Fitting a Helical Minibinder to Riboflavin Kinase

How can a small helical protein grip a surface where greasy side chains, exposed backbone and charges of both signs lie close together? Covering the nonpolar parts is favorable, but any polar group that loses its water needs a new partner. That was the problem posed by this site on riboflavin kinase from Ignisphaera aggregans. All the structures and binding effects here were predicted, and none was measured.

The target sequence: MVYGVCVVDRCISLRGRVFSGIGEGRIYVSLYKDVIRRVLGIEPYPGTLNIALDNTYIDIAARLFKSKPHFVIEAPAPSLAKGFVWKAYIDGVNCFIVRPSITVYSFDVVEVISDVMLRDCLGLVDGSTVIVKVPLDVNDRC

The starting binder, 65 residues long: DLRAAAQALYDAMETVLHELMEAEANGGDPERIAELQEEADAIKEVLQVLVPKWRKQWREELFGQ

A model of the two together, with the target as the first chain:
Amino acid sequence: MVYGVCVVDRCISLRGRVFSGIGEGRIYVSLYKDVIRRVLGIEPYPGTLNIALDNTYIDIAARLFKSKPHFVIEAPAPSLAKGFVWKAYIDGVNCFIVRPSITVYSFDVVEVISDVMLRDCLGLVDGSTVIVKVPLDVNDRC
Amino acid sequence: DLRAAAQALYDAMETVLHELMEAEANGGDPERIAELQEEADAIKEVLQVLVPKWRKQWREELFGQ
């Protein structure tokens, strides 16, 4: 161990609870599937993991969402909007926070996509507590 | 209930947006594209009212607020 090494946390943690959306995630993942594959390099599971943030994490999320995204996925058609994306990790599983401009959620909801069904992969149900970790540098791992 | 109403509107939106994207990709009739755009916008306006109301109810239930 190197004595005196200062380890700076390069990851943002967002804690919240899983909830079921109203189907919007499936629809927009389907519509954006080709651009998601092209930009993010994944075949997305058709749906989002929706996380209602604990009150103490809402300001942190707002700062993240106002910052430069790790990726921008272009609108797949003139009638749609671009989406902002951050690379993320839940219990070490790679995923992506997506924030399409059509979403009506405020900063207290985080929507996550992956190439796997995260609920099954992580054993999550409505009400489950999760921590979403976002590296400040897209090349870092959380 | 608000959840069921919002889900029905998103189902309708899915149909409208798929048709709109197909028409845009295939050089469809501009009048038809405008009609589909107007329909999508109308659904979006209602969703922008319904979804926050449903989410507020749900958050209170989830966090006891």

The binder met the target with two helices. Each mutant was made from the running best, initially this starting design, and compared with it.

The first mutant was Y10G/R59Y. Binder Y10 had rested on target I22, E24 and I27, while binder R59 had formed hydrogen bonds to target N55 and the L53 backbone and a salt bridge to D108. By the model's reckoning, this was a far weaker binder than the running best. No reliable pose emerged. Glycine offers no side chain and tyrosine no positive charge, so either swap could have been responsible.

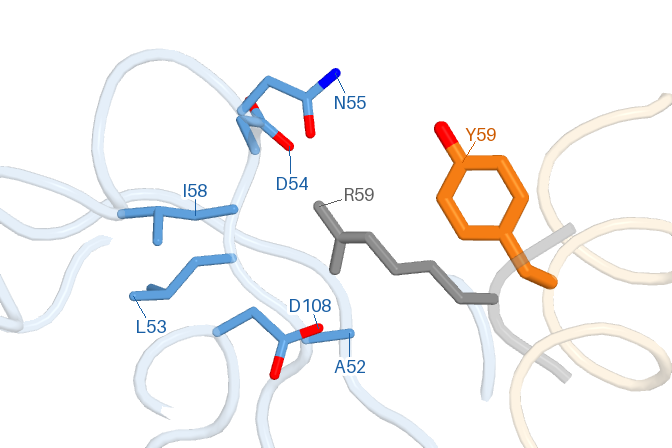
R59Y near target L53, N55 and D108, with the old side chain gray, the new one orange and the target's residues blue. In every panel, a dashed line is a polar contact in that particular model; the discussion ignores those that don't recur across predictions.

In H18F/E24R, the binder gave up a histidine touching target L31 and a glutamate touching target P78. The predicted hold on the target loosened. The model could not place this mutant with confidence, leaving no contacts to explain the loss.

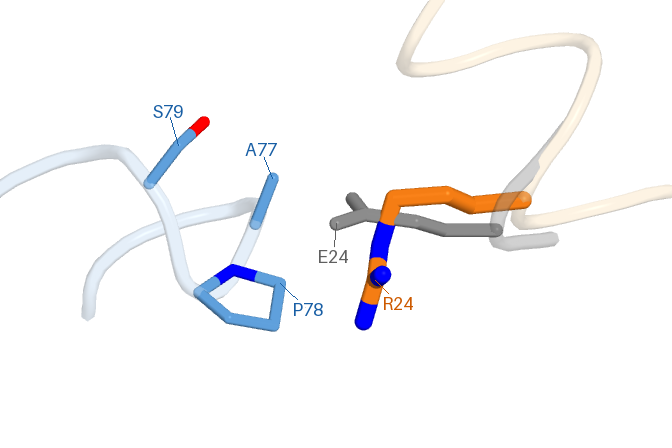
The binder's E24R beside target A77, P78 and S79.

Q48D/L62V shortened two side chains on the second helix, which had lain against target V104 and R17, respectively. With these in place, the target was engaged better in the prediction, and the mutant became the running best. Both new residues kept their partners. Binder P52 now met target Y105, and binder R55 gained salt bridges to target E24 and E111. The helix may have settled more favorably, though neither swap could be credited alone.

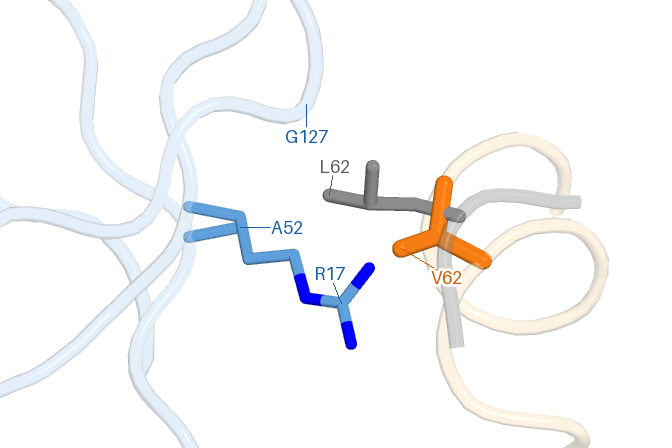
L62V with target R17, A52 and G127.

F63N replaced a binder ring that had lain across target R17, A52 and D54. Of the two designs, the better predicted binder was the running best, by a wide margin. The asparagine made no lasting contact. Charged residues have nonpolar carbons too, and a broad ring probably covered these and the alanine as a small amide could not.

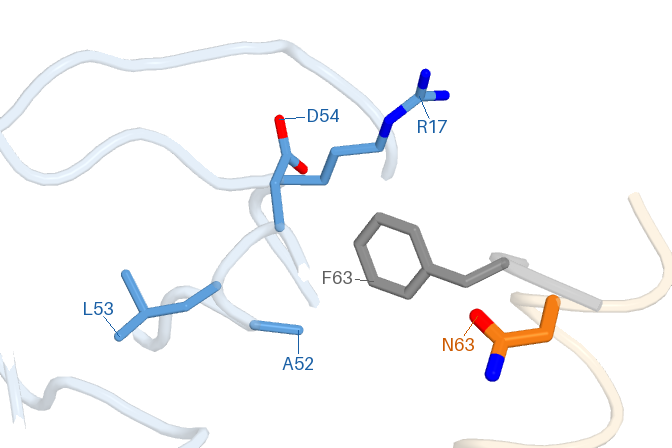
F63N with target R17, A52, L53 and D54.

E14I/R59M removed two charges from the binder. E14 had paired with target R26 and touched I27, and R59 had engaged target L53, N55 and D108. The model judged this a much weaker binder than the running best and found no dependable pose. Neither nonpolar replacement could form a salt bridge, a plausible cause, though their shares of the loss were unknown.

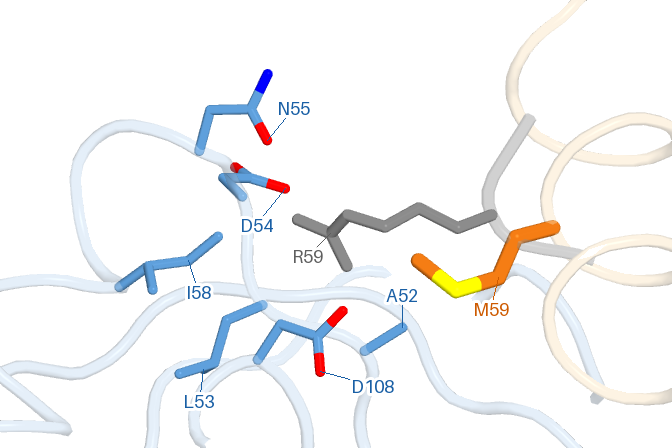
R59M with target L53, N55 and D108.

R59M/F63D took away the same arginine network, along with the ring over target R17, A52 and D54. The computed hold loosened sharply. Binder M59 only grazed target A52, while binder D63 formed a salt bridge to target R17. Apparently an exposed ion pair could not repay the combined loss of packing and polar bonds.

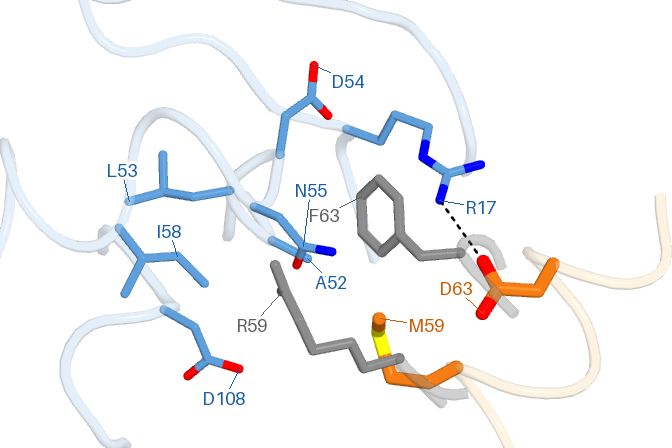
R59M/F63D with target R17, A52, D54, N55 and D108.

R55E reversed the charge of a binder residue that had paired with target E24 and E111 and touched V109. With it in place, the target was predicted to be engaged worse than by the running best. The glutamate lost those contacts and sat near target D108, suggesting repulsion in an already acidic patch.

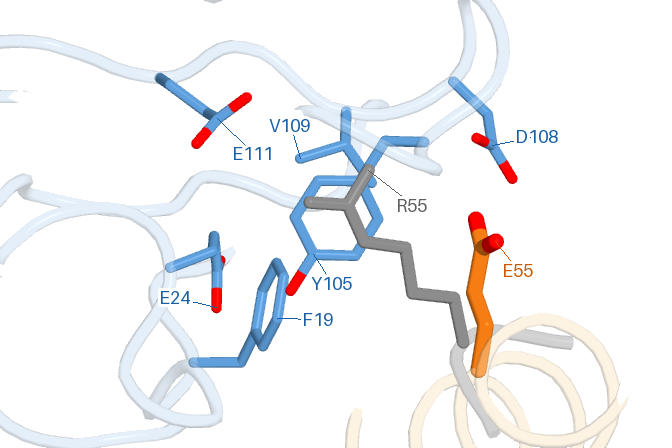
R55E among target E24, V109, D108 and E111.

V51L/F63L put leucine at two binder positions. V51 had touched target I22 and Y105, and F63 had covered target R17, A52 and D54. Between this mutant and the running best, the model strongly preferred the running best. Binder L51 shifted to target V104, and binder L63 reached only R17. Being nonpolar was perhaps not enough without the right shape, although the two effects were not separated.

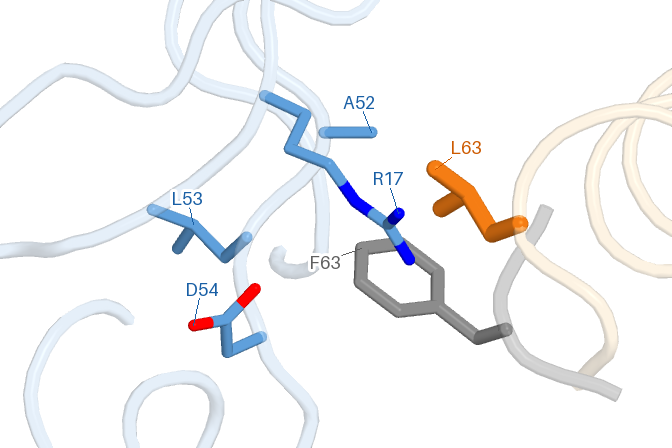
F63L with target R17, A52 and D54.

Q7V changed a binder glutamine that leaned on target I22. By the model's reckoning, the mutant bound about as well as the running best, which stayed in place. Valine touched I22 as well, so the amide seemed dispensable in this design.

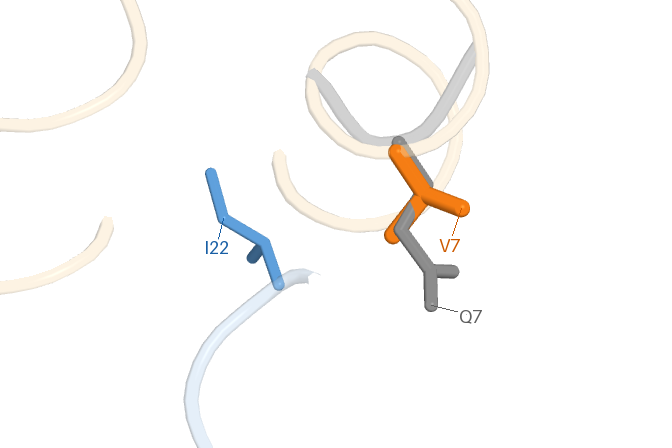
Q7V beside target I22.

A6L enlarged another binder residue touching target I22. The modelled hold tightened, and the swap was carried forward. Leucine kept the contact and probably buried more of that nonpolar side chain. Elsewhere, binder Q7 gained a hydrogen bond to the target's I22 backbone and binder E24 one to target S79, although binder R55 lost its salt bridge to target E24.

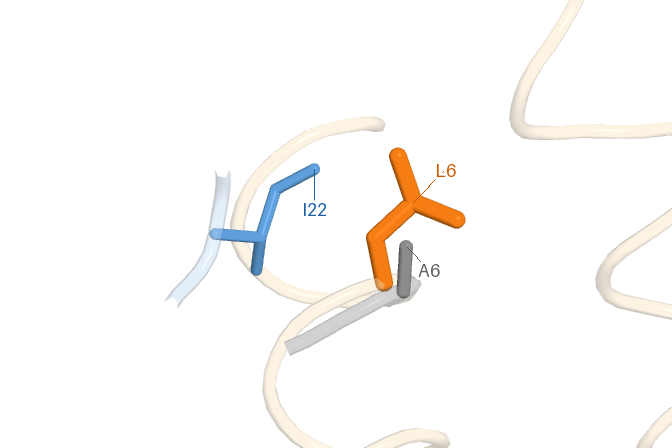
A6L beside target I22.

In R3E/L17K, the binder lost an arginine hydrogen-bonded to the target's G21 backbone and a leucine lying on target Y28 and L31. With these swaps, predicted engagement was far worse than for the running best. Binder E3 found no stable partner, and binder K17 retained only L31. Both the missing hydrogen bond and a charge beside a greasy patch may have hurt.

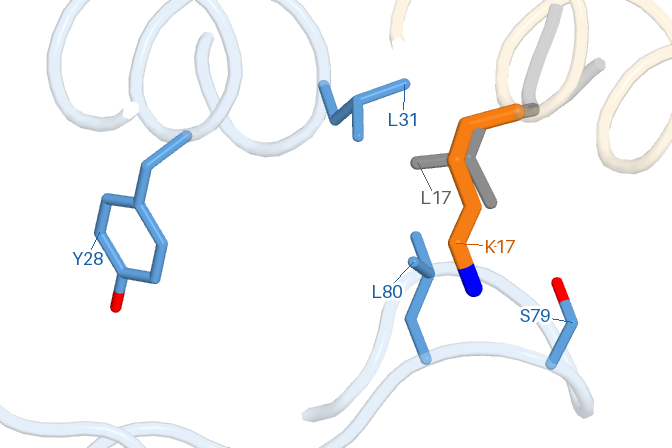
L17K with target Y28, L31, S79 and L80.

W58Y shrank the binder ring that had spanned target R17, V18, F19 and A52. Of the two designs, the running best was computed to be the better binder. Tyrosine kept F19 but otherwise lay toward target Y105, V109 and D108, hydrogen-bonding to the last. Leaving the patch around A52 may have cost more than the new bond returned.

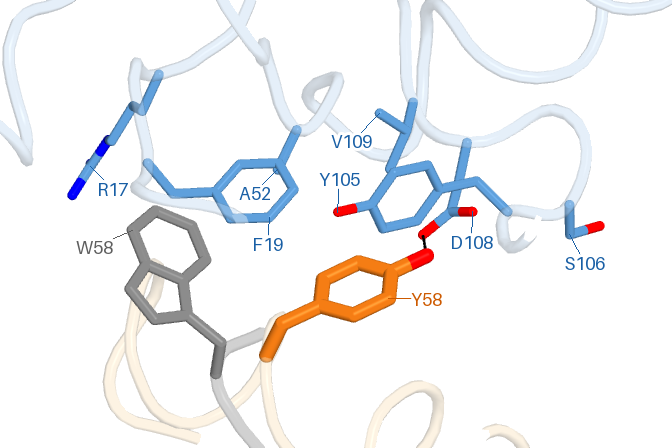
W58Y with target F19, A52, Y105 and D108.

E14D trimmed one methylene from the binder acid that paired with target R26 and touched I27. The model rated the mutant a weaker binder than the running best. Aspartate kept both interactions, so the contacts did not explain the drop, though its shorter reach or poorer helix propensity might.

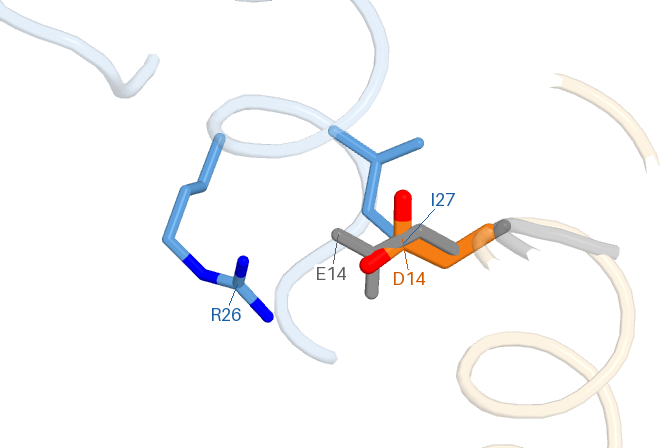
E14D with target R26 and I27.

Y10R/W58M replaced two binder aromatics, the tyrosine on target I22 and E24 and the tryptophan on target R17, V18, F19 and A52. The predicted hold was essentially unchanged, and neither swap was kept. Binder R10 lay along target I22, G23, E24 and I27 and hydrogen-bonded to the I22 backbone. Binder M58 retained target F19 and A52. Either both swaps were tolerated or a gain offset a loss.

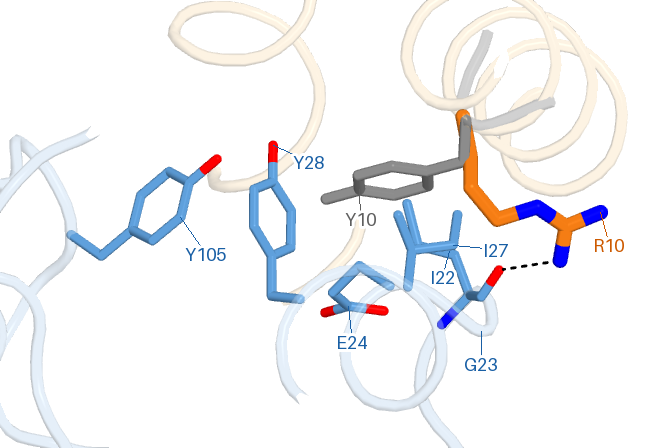
Y10R with target I22, G23, E24 and I27.

R3D/Y10R again replaced the tyrosine on target I22 and E24, this time together with the arginine bonded to the target's G21 backbone. In the model, the target was engaged worse than by the running best. Binder D3 had no persistent contact, and binder R10 reached the target's I22 backbone but came close to the like charge of R26. Suspicion fell on the aspartate, which cannot donate the lost hydrogen bond, but repulsion could also have contributed.

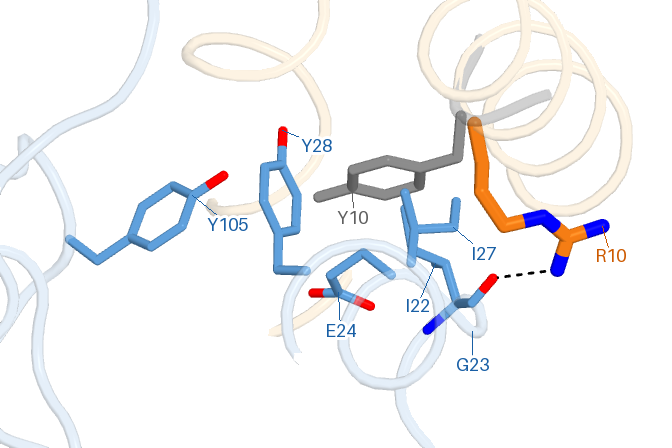
Y10R with target I22, G23, I27 and Y28.

Y10M/E24H changed that tyrosine on target I22 and E24, plus the binder glutamate that touched target P78 and hydrogen-bonded to S79. Of the two designs, the better predicted binder was the mutant, which became the running best. Binder M10 added target I27 to the tyrosine's partners. Binder H24 lay against target A77, P78 and S79, keeping a hydrogen bond to the serine. A flexible nonpolar chain and a flat polar ring may each have fitted more closely, but they were tested together.

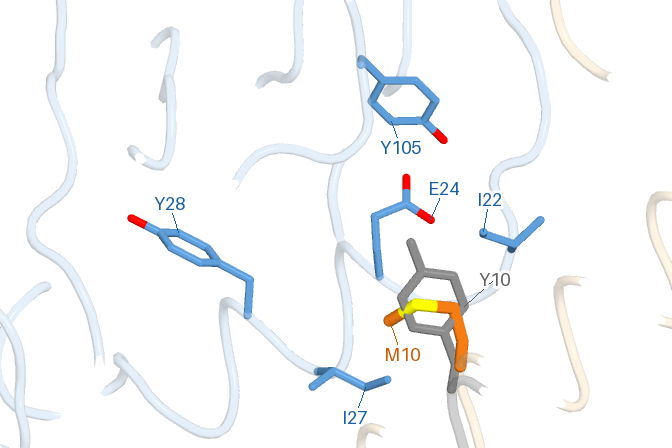
Y10M with target I22, E24 and I27.

H24E/V62L restored two original binder residues, replacing the histidine on target A77, P78 and S79 and the valine on target R17. By the model's reckoning, this was a weaker binder than the running best. Binder E24 touched only P78, while binder L62 still met R17. The lost loop contacts pointed toward a role for histidine, without isolating it.

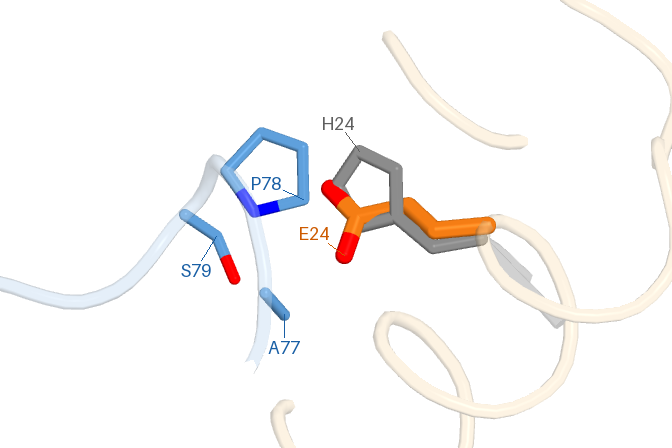
H24E with target A77, P78 and S79.

R3Q altered only the binder arginine that rested on target S20 and bonded to the G21 backbone. The predicted hold loosened. Glutamine merely brushed target G21 and I22. Since even a neutral replacement fell short, arginine's long reach to the backbone probably mattered, in keeping with both acidic swaps here.

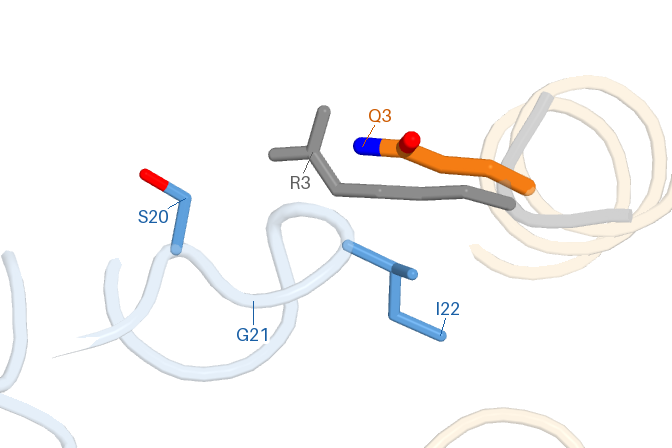
R3Q with target S20, G21 and I22.

R59E reversed the charge of the binder residue linking target L53, N55 and D108. With it in place, the target was engaged worse in the model than by the running best. Glutamate held no steady contact, and a new salt bridge from binder R55 to target D108 did not rescue the design. As with tyrosine and methionine, what was missing was likely a long, positive hydrogen-bond donor.

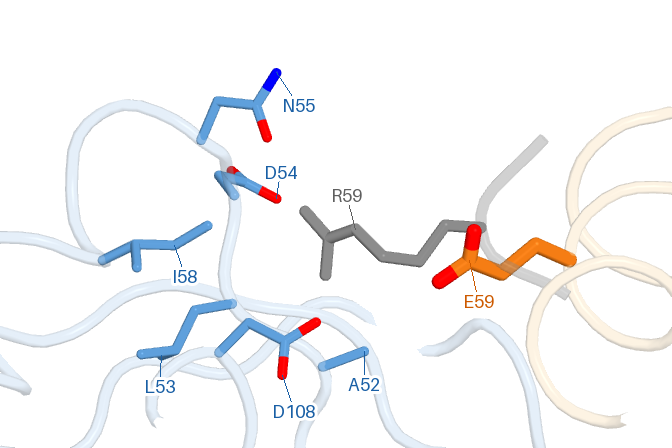
R59E with target L53, N55 and D108.

The best design overall carried A6L/Y10M/E24H/Q48D/L62V. It was predicted to bind far better than the start, with a confidently modelled interface.

Its sequence: DLRAALQALMDAMETVLHELMEAHANGGDPERIAELQEEADAIKEVLDVLVPKWRKQWREEVFGQ

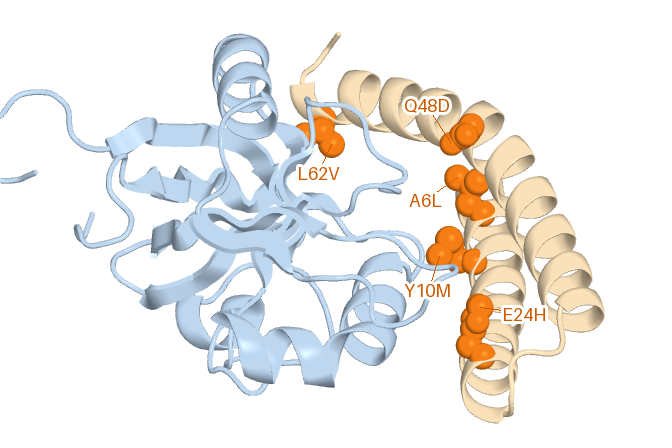
The final complex, with the target pale blue, the binder pale orange and the side chains that differ from the start as orange spheres.

So what did this target want? Along the binder's first helix, the predictions favored nonpolar cover: leucine at position 6 on target I22, methionine at 10 across I22 and I27, and the unchanged L17 and M21 on target L31. Binder position 7 accepted glutamine or valine. Polar support came from arginine at 3 for the target's G21 backbone, glutamate at 14 for R26, and histidine at 24 for the loop around P78, though the histidine and M10 arrived as a pair.

Along the second helix, the predictions favored keeping binder W54 and W58 over target F19, with methionine a possible alternative at 58, and phenylalanine at 63 across target R17, A52 and D54. Arginine was preferred at binder position 55, beside the target's acidic patch, and at 59, where it tied together target L53, N55 and D108. Binder D48 and V62 were favored only as a pair. The predictions argued against acids at binder positions 3, 55 and 59, a shorter acid at 14, tyrosine at 58 and smaller side chains at 63. A new salt bridge or hydrogen bond was no guarantee of better predicted binding when it came at the expense of existing packing.